Sequence edits in a minibinder against a DUF4468 domain-containing protein

The target was a DUF4468 domain-containing protein from Thermodesulfobacteriota.

Target sequence: MRKNMNVLLAITFFLISGCAVTKQAPVVPPEELTLQEVHEIALSKDAIFARSLEWMARTFVDSTQAIELRDKENGKIIGKGMTEFYNGEMPTPCRFTIMIEAKDNKYRVTYSNFTGMWGAARNLPRPLWHAGHIEQVKAKLRKLDATLYAYLSEEKNRKDW

Starting binder sequence: SLQAAMELMMQMIQNIIKEGEQFIEALKNTDDPEEKKKIIKRYGKSFPESFKELGEFIKINFG

Structure prediction before any mutation:
């Protein structure tokens, strides 16, 4: 059993050392701070792009939310949104980045950069680290993600006039 | 990594200090006793949660 424990410790040490060599790692693994969904939908790339942009314009209307990139050629939209989590009894705003990548018949949405807006004045930004807070944020983002799919799927939202 | 955890801990501490400065400044900017009570109540909810978070962070990442 001592050989297996030593191998496990060596693997752990190499993984830690590798992270330190390349770049300063976040407190939690990056995959825990990212929610990514891939959806299939019977729409062209351009239709997904245009309707996703409409959805963002309708959904992200607050001054704390913005569309930052509109790349029609590559079917890419990047924006910033705001959600929340509870830190104890305190509802705490959480900013995130959303990236939508469209292709024919599918799209990928990536939610990342979860940043809590801490303090009584909600003006002290800091990354999330607590698993409970991250799960609350992801749960809200999954609901948001479902509204995008629903918006893309609705016939009445088509521009066939 | 240990360096990432230490940096986040320092950010937490810096945010607590900044919030203390904001609290003092908010009290200085009003003479109204009722506004002072609101400010004290608001920050009185925030500070305990901030210290609790810092303690939990230290326990999980350094304990």
């Amino acid at each position: 059993m001592r050989k297996n424990m030593n191998v496990l410790l060596a693997i752990t040490f190499f993984l830690i050392s590798g992270c330190a060599v390349t770049k300063q790692a976040p407190v939690v693994p990056p995959e825990e701070l990212t929610l990514q969904e891939v959806h299939e939908i019977a729409l062209s790339k351009d239709a997904i792009f245009a309707r996703s942009l409409e959805w963002m314009a309708r959904t992200f209307v607050d001054s704390t939310q913005a569309i930052e990139l509109r790349d029609k050629e590559n079917g890419k939209i990047i924006g910033k949104g705001m959600t929340e989590f509870y830190n104890g009894e305190m509802p705490t705003p959480c900013r995130f980045t959303i990236m939508i990548e469209a292709k024919d018949n599918k799209y990928r949405v990536t939610y990342s950069n979860f940043t809590g807006m801490w303090g009584a004045a909600r003006n002290l930004p800091r990354p999330l680290w607590h698993a409970g807070h991250i799960e609350q944020v992801k749960a809200k983002l999954r609901k948001l993600d479902a509204t995008l799919y629903a918006y893309l799927s609705e016939e009445k939202n088509r521009k066939d006039w | 990594s240990l360096q990432a955890a230490m940096e986040l801990m320092m950010q937490m501490i810096q945010n607590i200090i900044k919030e203390g400065e904001q609290f003092i400044e908010a009290l200085k900017n009003t003479d109204d006793p009722e506004e002072k009570k609101k400010i004290i109540k608001r920050y009185g909810k925030s500070f305990p949660e901030s210290f609790k978070e810092l303690g939990e962070f230290i326990k999980i990442n350094f304990g």

All structures and outcomes described here were computed, with each verdict resting on a predicted interface and none on a laboratory measurement.

The first candidate carried p.Gln22Asn, in the binder's first helix, and was disfavored by the calculation. Gln22 had formed a hydrogen bond with target Asn123, whereas the shorter Asn22 only grazed Asn123 and Leu124, suggesting that the amide needed its full reach. The binder also shifted, and its Ser46 lost a hydrogen bond to the backbone of target Ala120. The starting sequence remained the working design.

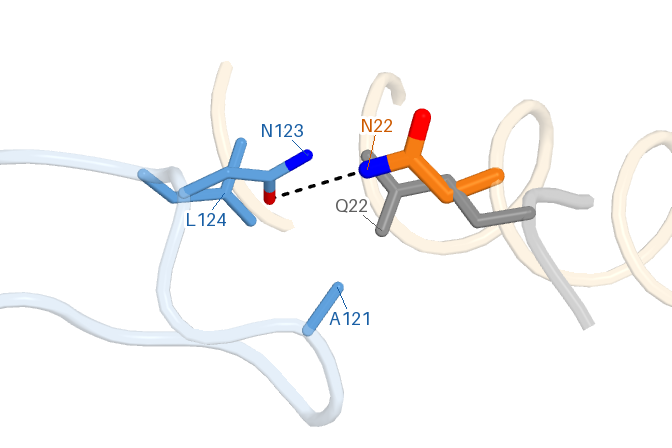
The p.Gln22Asn edit beside target Ala121, Asn123 and Leu124, with the old side chain gray, the new one orange and target residues blue. Only one of the repeated predictions is pictured each time, with dashes for its possible hydrogen bonds; a bond that most other predictions lack is treated as absent in the text.

With p.Glu49Leu, in the second helix, the modelled interface improved. Glu49 had skimmed the target from Asn87 to Met90, while Leu49 settled against both of those residues. A nonpolar side chain probably suited the methionine better than a carboxylate did. Although binder Glu56 lost its hydrogen bond to target His130, this candidate became the working design.

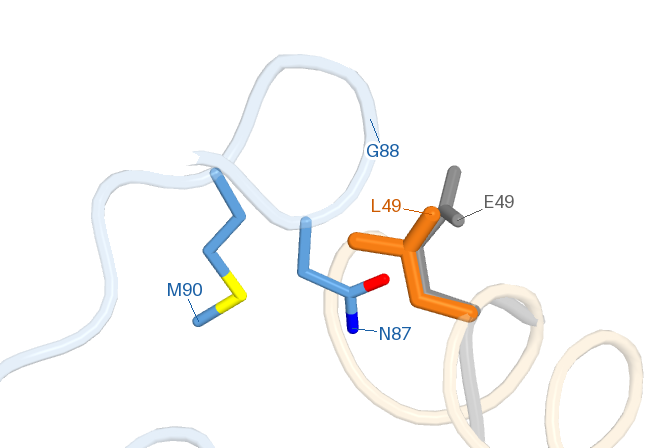
The p.Glu49Leu edit with target Asn87, Gly88 and Met90.

The edit p.Leu8Glu was predicted to destabilize the complex severely. Leu8, in the first helix, had rested against target Val27, Arg126 and Trp129, and without it no reliable binding arrangement emerged. Despite the nearby arginine, a charge was presumably costly between the valine and the indole ring.

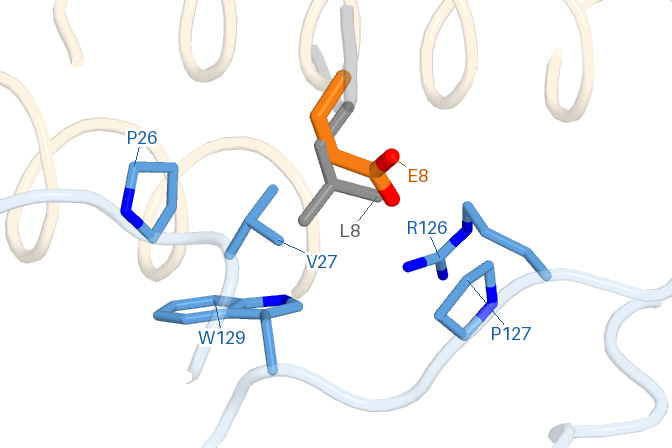
The p.Leu8Glu edit with target Val27, Arg126 and Trp129.

A candidate combining p.Leu49Gln and p.Glu53Asn was inferior by the score. Gln49 preserved the leucine's contacts and added a hydrogen bond to target Asn87. Glu53, one helical turn along, had lain against target Trp118 and Trp129, with a salt bridge to Arg126 and a hydrogen bond to Trp129. Asn53 traded all of this for a hydrogen bond to Asn87, a possible source of the decline.

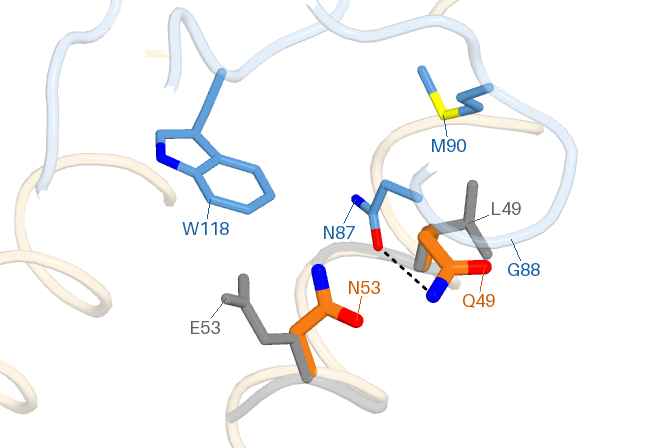
The p.Leu49Gln and p.Glu53Asn edits with target Asn87, Met90 and Trp118.

Together, p.Leu8Ile and p.Ile60Glu were predicted to be harmless, though no gain followed and neither was kept. The β-branched Ile8 only brushed target Val27 and Arg126 and no longer reached Trp129. Glu60, in the second helix, met that tryptophan as Ile60 had, and in a shifted arrangement binder Glu56 joined it, perhaps offsetting the loss.

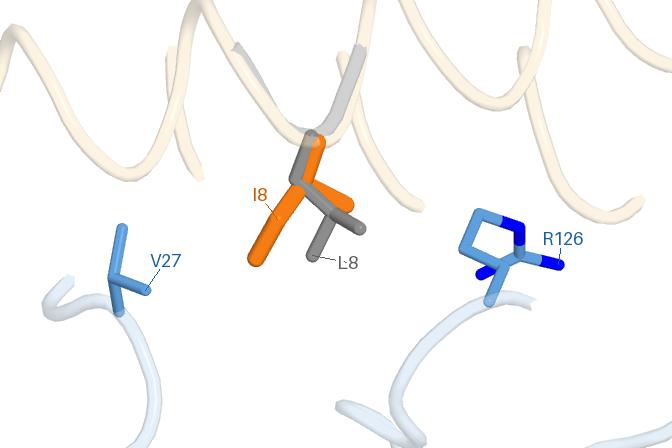
The p.Leu8Ile edit with target Val27 and Arg126.

The edit p.Asn15Asp left the modelled interface about as good as before. Asp15, in the first helix, retained the contact with target Leu124 and added a salt bridge to Arg126. The cost of stripping water from the charges may have cancelled the benefit of pairing them. The working design kept Asn15.

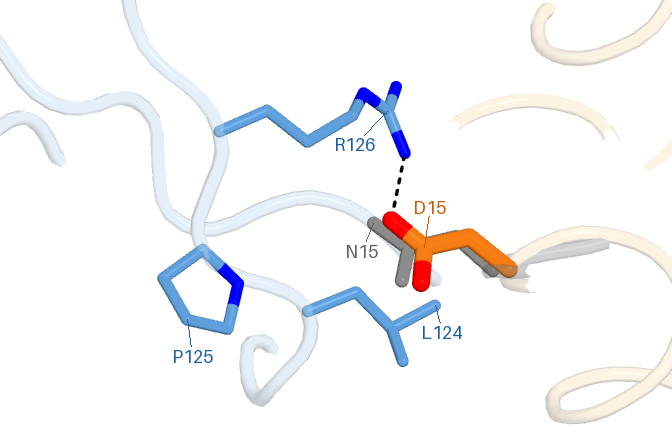
The p.Asn15Asp edit with target Leu124 and Arg126.

Pairing p.Glu53Ala with p.Phe57Tyr was strongly disfavored by the calculation, and the binder could no longer be placed with confidence. Alanine could not supply the bonds from Glu53 to target Arg126 and Trp129, while tyrosine added a hydroxyl to a ring that had lain against Trp129. Either change could have been responsible.

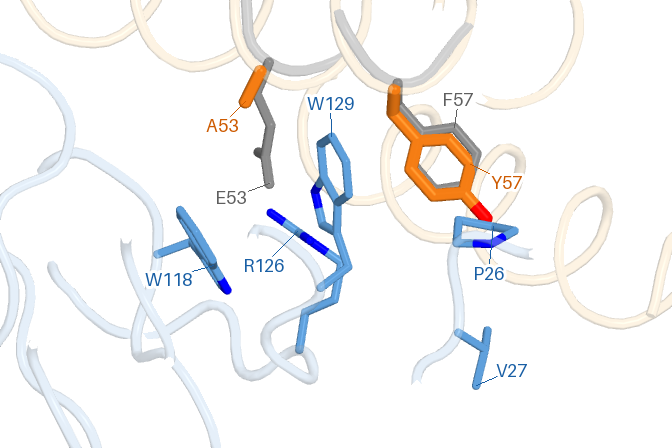
The p.Glu53Ala and p.Phe57Tyr edits with target Trp118, Arg126 and Trp129.

The combination of p.Lys18Gly, p.Glu19Ile, p.Ser46Gly and p.Phe57Met was predicted to be very harmful, yielding no dependable model of the complex. Lys18 had touched target Leu124, Glu19 and Ser46 had both hydrogen-bonded to the backbone of target Ala120, and Phe57 had contacted Trp129. The edits removed two polar side chains from that loop and put a flexible glycine in each helix, but their separate effects were unresolved.

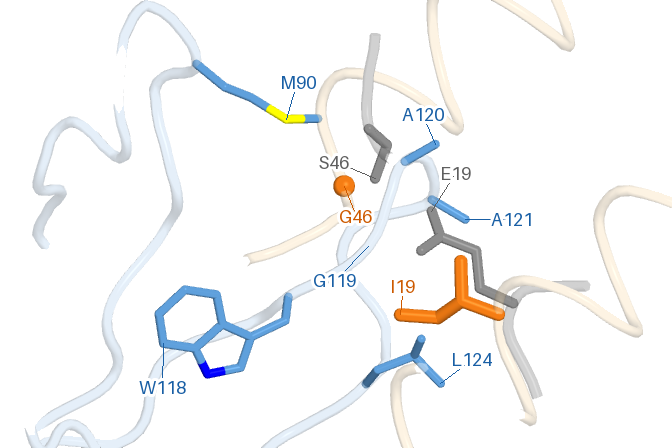
The p.Ser46Gly and p.Glu19Ile edits with target Met90, Gly119, Ala120 and Leu124.

When p.Glu19Asp was combined with p.Leu49Glu, the modelled interface deteriorated. Asp19 reproduced the glutamate's contacts with target Gly119, Leu124 and the Ala120 backbone. Glu49 touched target Met90 but lost Asn87. Since this reversed an earlier favorable edit, position 49 was the likelier cause.

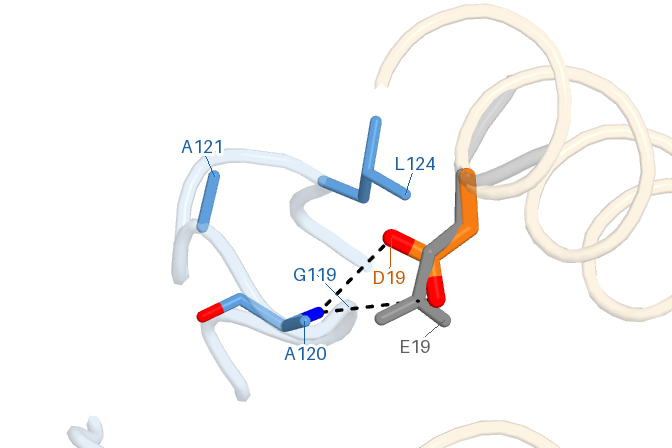
The p.Glu19Asp edit with target Gly119, Ala120 and Leu124.

On its own, p.Glu53Asp was predicted to be neutral and was not adopted. The shorter acid gave up the glutamate's close packing with target Trp118 and Trp129 but kept the salt bridge to Arg126 and the hydrogen bond to Trp129. Here the carboxylate seemed to matter more than chain length.

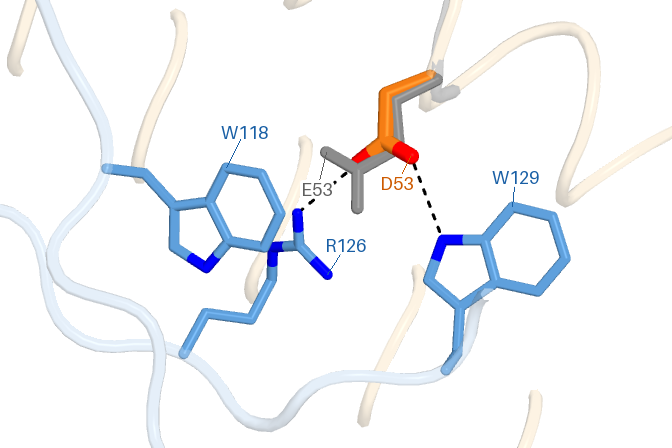
The p.Glu53Asp edit with target Trp118, Arg126 and Trp129.

The calculation weighed heavily against p.Glu19Pro, for which it found no credible binding mode. Proline could not replace the hydrogen bond from Glu19 to the backbone of target Ala120. Lacking an amide hydrogen, it may also have distorted the first helix.

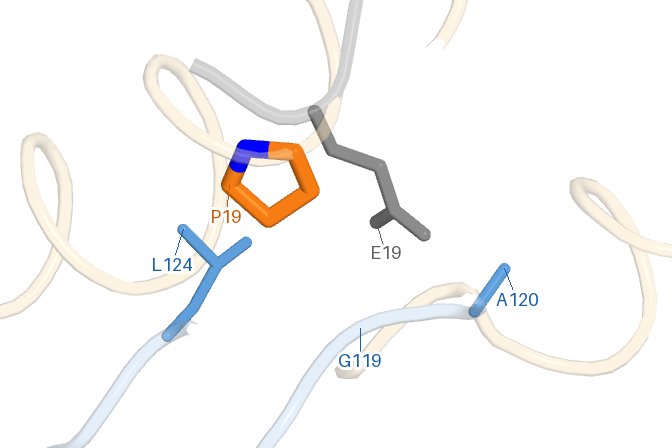
The p.Glu19Pro edit with target Gly119, Ala120 and Leu124.

A candidate bearing p.Ala5Gly, p.Ser46Met, p.Glu53Gln and p.Glu56Gly was far inferior by the score, and its placement was uncertain. Ala5 and Glu56 had been marginal to the interface, though glycines there could have loosened the helices. Met46 put bulk where a small hydroxyl had bonded to target Ala120, and Gln53 removed the charge facing target Arg126. No single edit could be blamed.

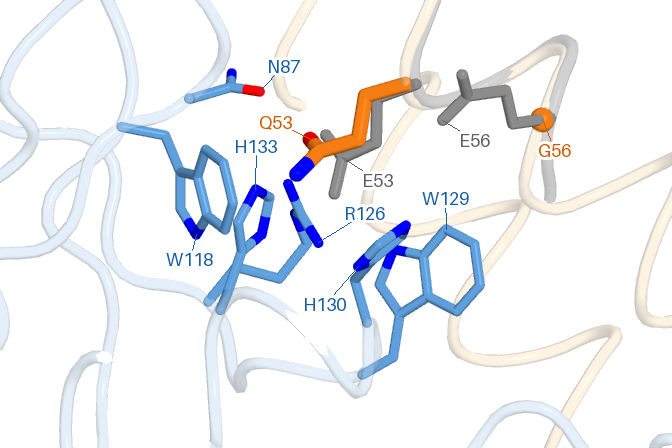
The p.Glu53Gln and p.Glu56Gly edits with target Arg126, Trp129 and His130.

Introducing p.Leu49Gln with p.Glu53Asp made no appreciable difference to the score, and the working design stood. Both new residues hydrogen-bonded to target Asn87. Gln49 still lay against Met90, while Asp53 gave up the glutamate's contacts with Trp118, Arg126 and Trp129. The earlier Gln49 and Asn53 pair had made the same contacts yet fared worse, which implied a value for negative charge at position 53 even without a direct salt bridge.

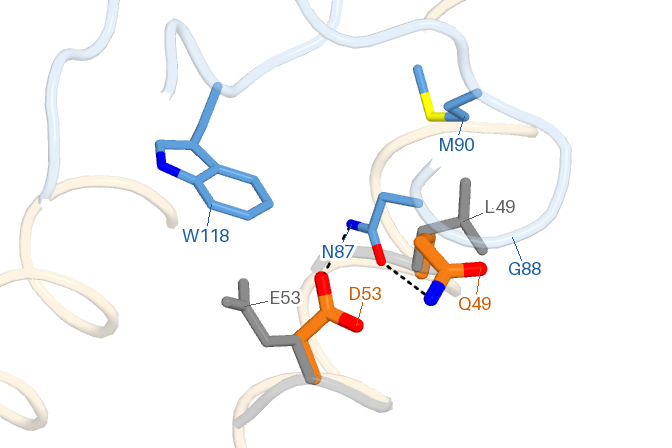
The p.Leu49Gln and p.Glu53Asp edits with target Asn87, Met90 and Trp118.

The pair p.Leu8Tyr and p.Ile60Glu was predicted to stabilize the complex, and both edits entered the working design. In a shifted arrangement, Tyr8 kept the leucine's contacts with target Val27, Arg126 and Trp129, reached Pro127, and formed hydrogen bonds to Arg126 and the Pro127 backbone. Glu60 stayed against Trp129. Because Glu60 had brought no gain alongside Ile8, the advantage probably came from tyrosine, whose ring could cover nonpolar surface while its hydroxyl reached polar groups.

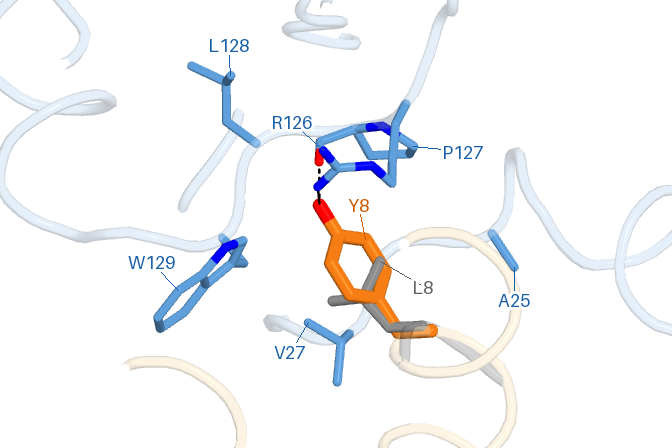
The p.Leu8Tyr edit with target Val27, Arg126, Pro127 and Trp129.

Applied together, p.Glu7Gln, p.Asn15Asp, p.Leu49Gln and p.Glu53Asp proved superior by the score and were all carried forward. Gln7 lightly touched target Gln24, where Glu7 had lacked a steady partner, and binder Tyr8 also reached Gln24. Gln49 and Asp53 hydrogen-bonded to target Asn87, while Asp15 took over the salt bridge to Arg126 from position 53. This division of labor may have helped, but three of the edits had been neutral in earlier candidates, and none could be credited individually.

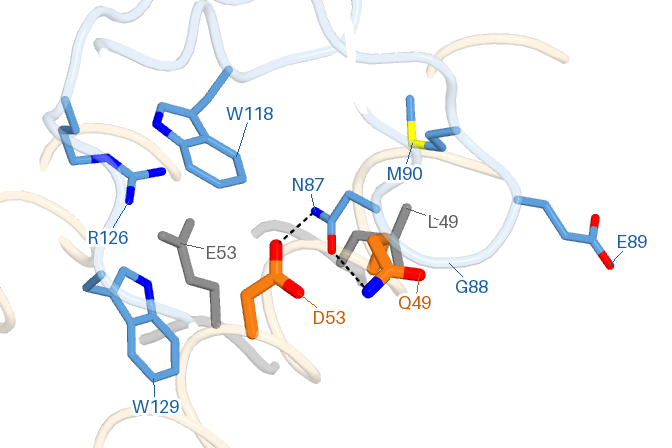
The p.Leu49Gln and p.Glu53Asp edits with target Asn87, Met90, Arg126 and Trp129.

With p.Gln7Asp, p.Tyr8Lys, p.Gln11Glu and p.Arg42Phe, the modelled interface deteriorated so sharply that no trustworthy arrangement remained. Lys8 replaced the ring and its hydrogen bonds with a positive charge near target Arg126, a plausible but unisolated cause. The other edits placed acids near target Gln24 and a phenyl ring where Arg42 had met target Ala120.

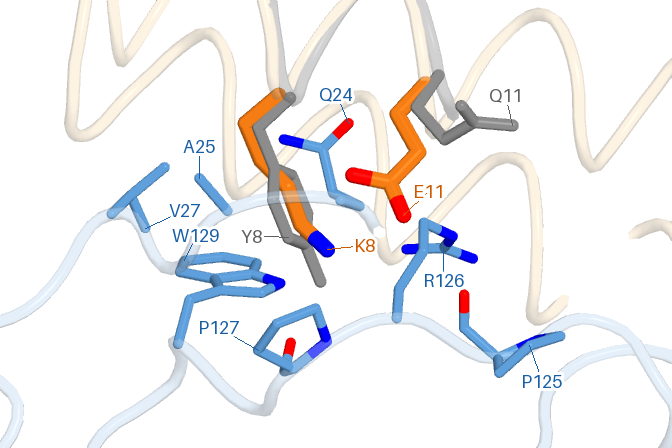
The p.Tyr8Lys and p.Gln11Glu edits with target Gln24, Val27, Arg126 and Trp129.

The edits p.Asp15Met and p.Phe57Leu were jointly predicted to be highly harmful. Met15 touched target Trp118, Leu124 and Arg126 but could form no salt bridge, and Leu57 kept target Trp129 while losing Val27. The binder moved, shedding contacts at its positions 8, 11 and 46. An uncharged Asn15 had been tolerated earlier, so methionine's bulk or the missing ring at position 57 may have mattered more than the lost charge.

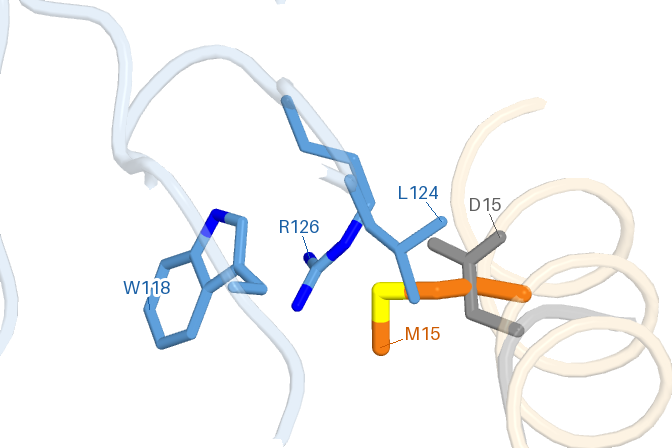
The p.Asp15Met edit with target Trp118, Leu124 and Arg126.

Shortening a side chain through p.Glu60Asp was predicted to be harmless but offered no advantage, so Glu60 stayed. Both acids lay against target Trp129, as isoleucine once had, suggesting an undemanding contact.

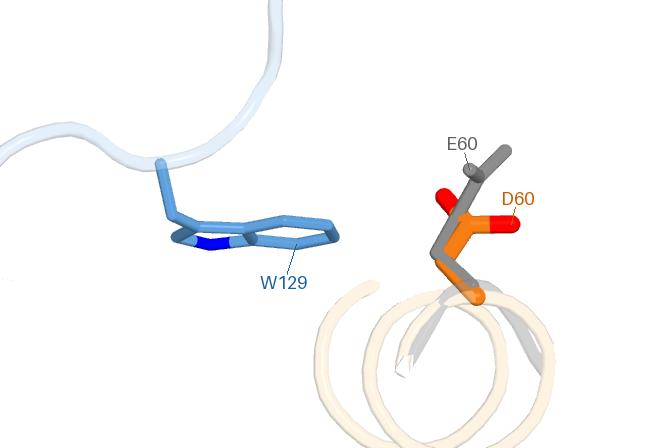
The p.Glu60Asp edit with target Trp129.

The calculation was indifferent to p.Glu19Asp alone, and the working design kept Glu19. Aspartate preserved the contact with target Gly119 and the hydrogen bond to the Ala120 backbone, so either acid apparently had enough reach. This supported attributing the earlier decline with p.Glu19Asp and p.Leu49Glu to position 49.

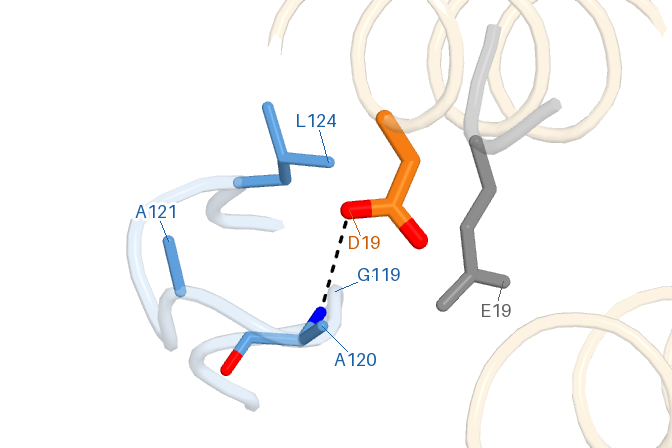
The p.Glu19Asp edit with target Gly119, Ala120 and Leu124.

The best design overall therefore carried p.Glu7Gln, p.Leu8Tyr, p.Asn15Asp, p.Glu49Gln, p.Glu53Asp and p.Ile60Glu. Its interface was confidently modelled and was far superior to the starting one by the score.

Final binder sequence: SLQAAMQYMMQMIQDIIKEGEQFIEALKNTDDPEEKKKIIKRYGKSFPQSFKDLGEFIKENFG

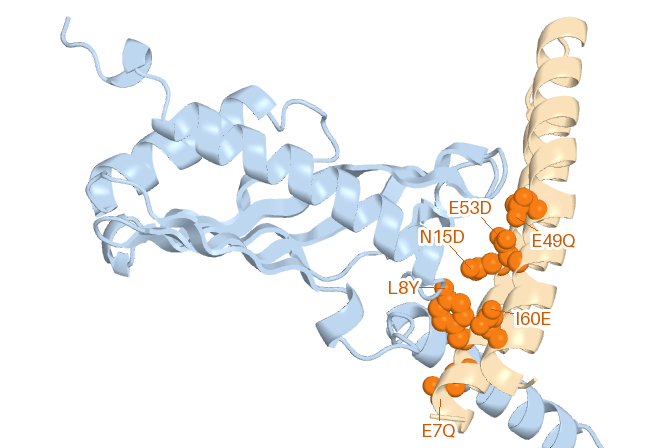
The final complex, with the target pale blue, the binder pale orange and side chains that differ from the start as orange spheres.

The predictions favored a binder that covered target Val27 and Trp129 with aromatic side chains and met the neighboring surface with polar ones. At binder position 8 they favored tyrosine, which also hydrogen-bonded to target Arg126 and Pro127. Phenylalanine appeared worth keeping at position 57, as every candidate replacing it fared much worse, although it was never changed alone. An acid was preferred at position 53, and in the best design Asp53 joined Gln49 at target Asn87 while Asp15 paired with Arg126. Position 49, against target Met90, was better served by leucine, or by glutamine alongside Asp53, than by glutamate.

Along the target stretch from Gly119 to Leu124, the predictions favored hydrogen-bonding partners: either acid at binder position 19, the longer glutamine at 22 and, on less direct evidence, serine at 46. Position 60 was permissive. The clearest things to avoid were glutamate at position 8 and proline at 19, while lysine at 8, methionine at 15 or 46 and glycines within the helices were suspect from combined edits only.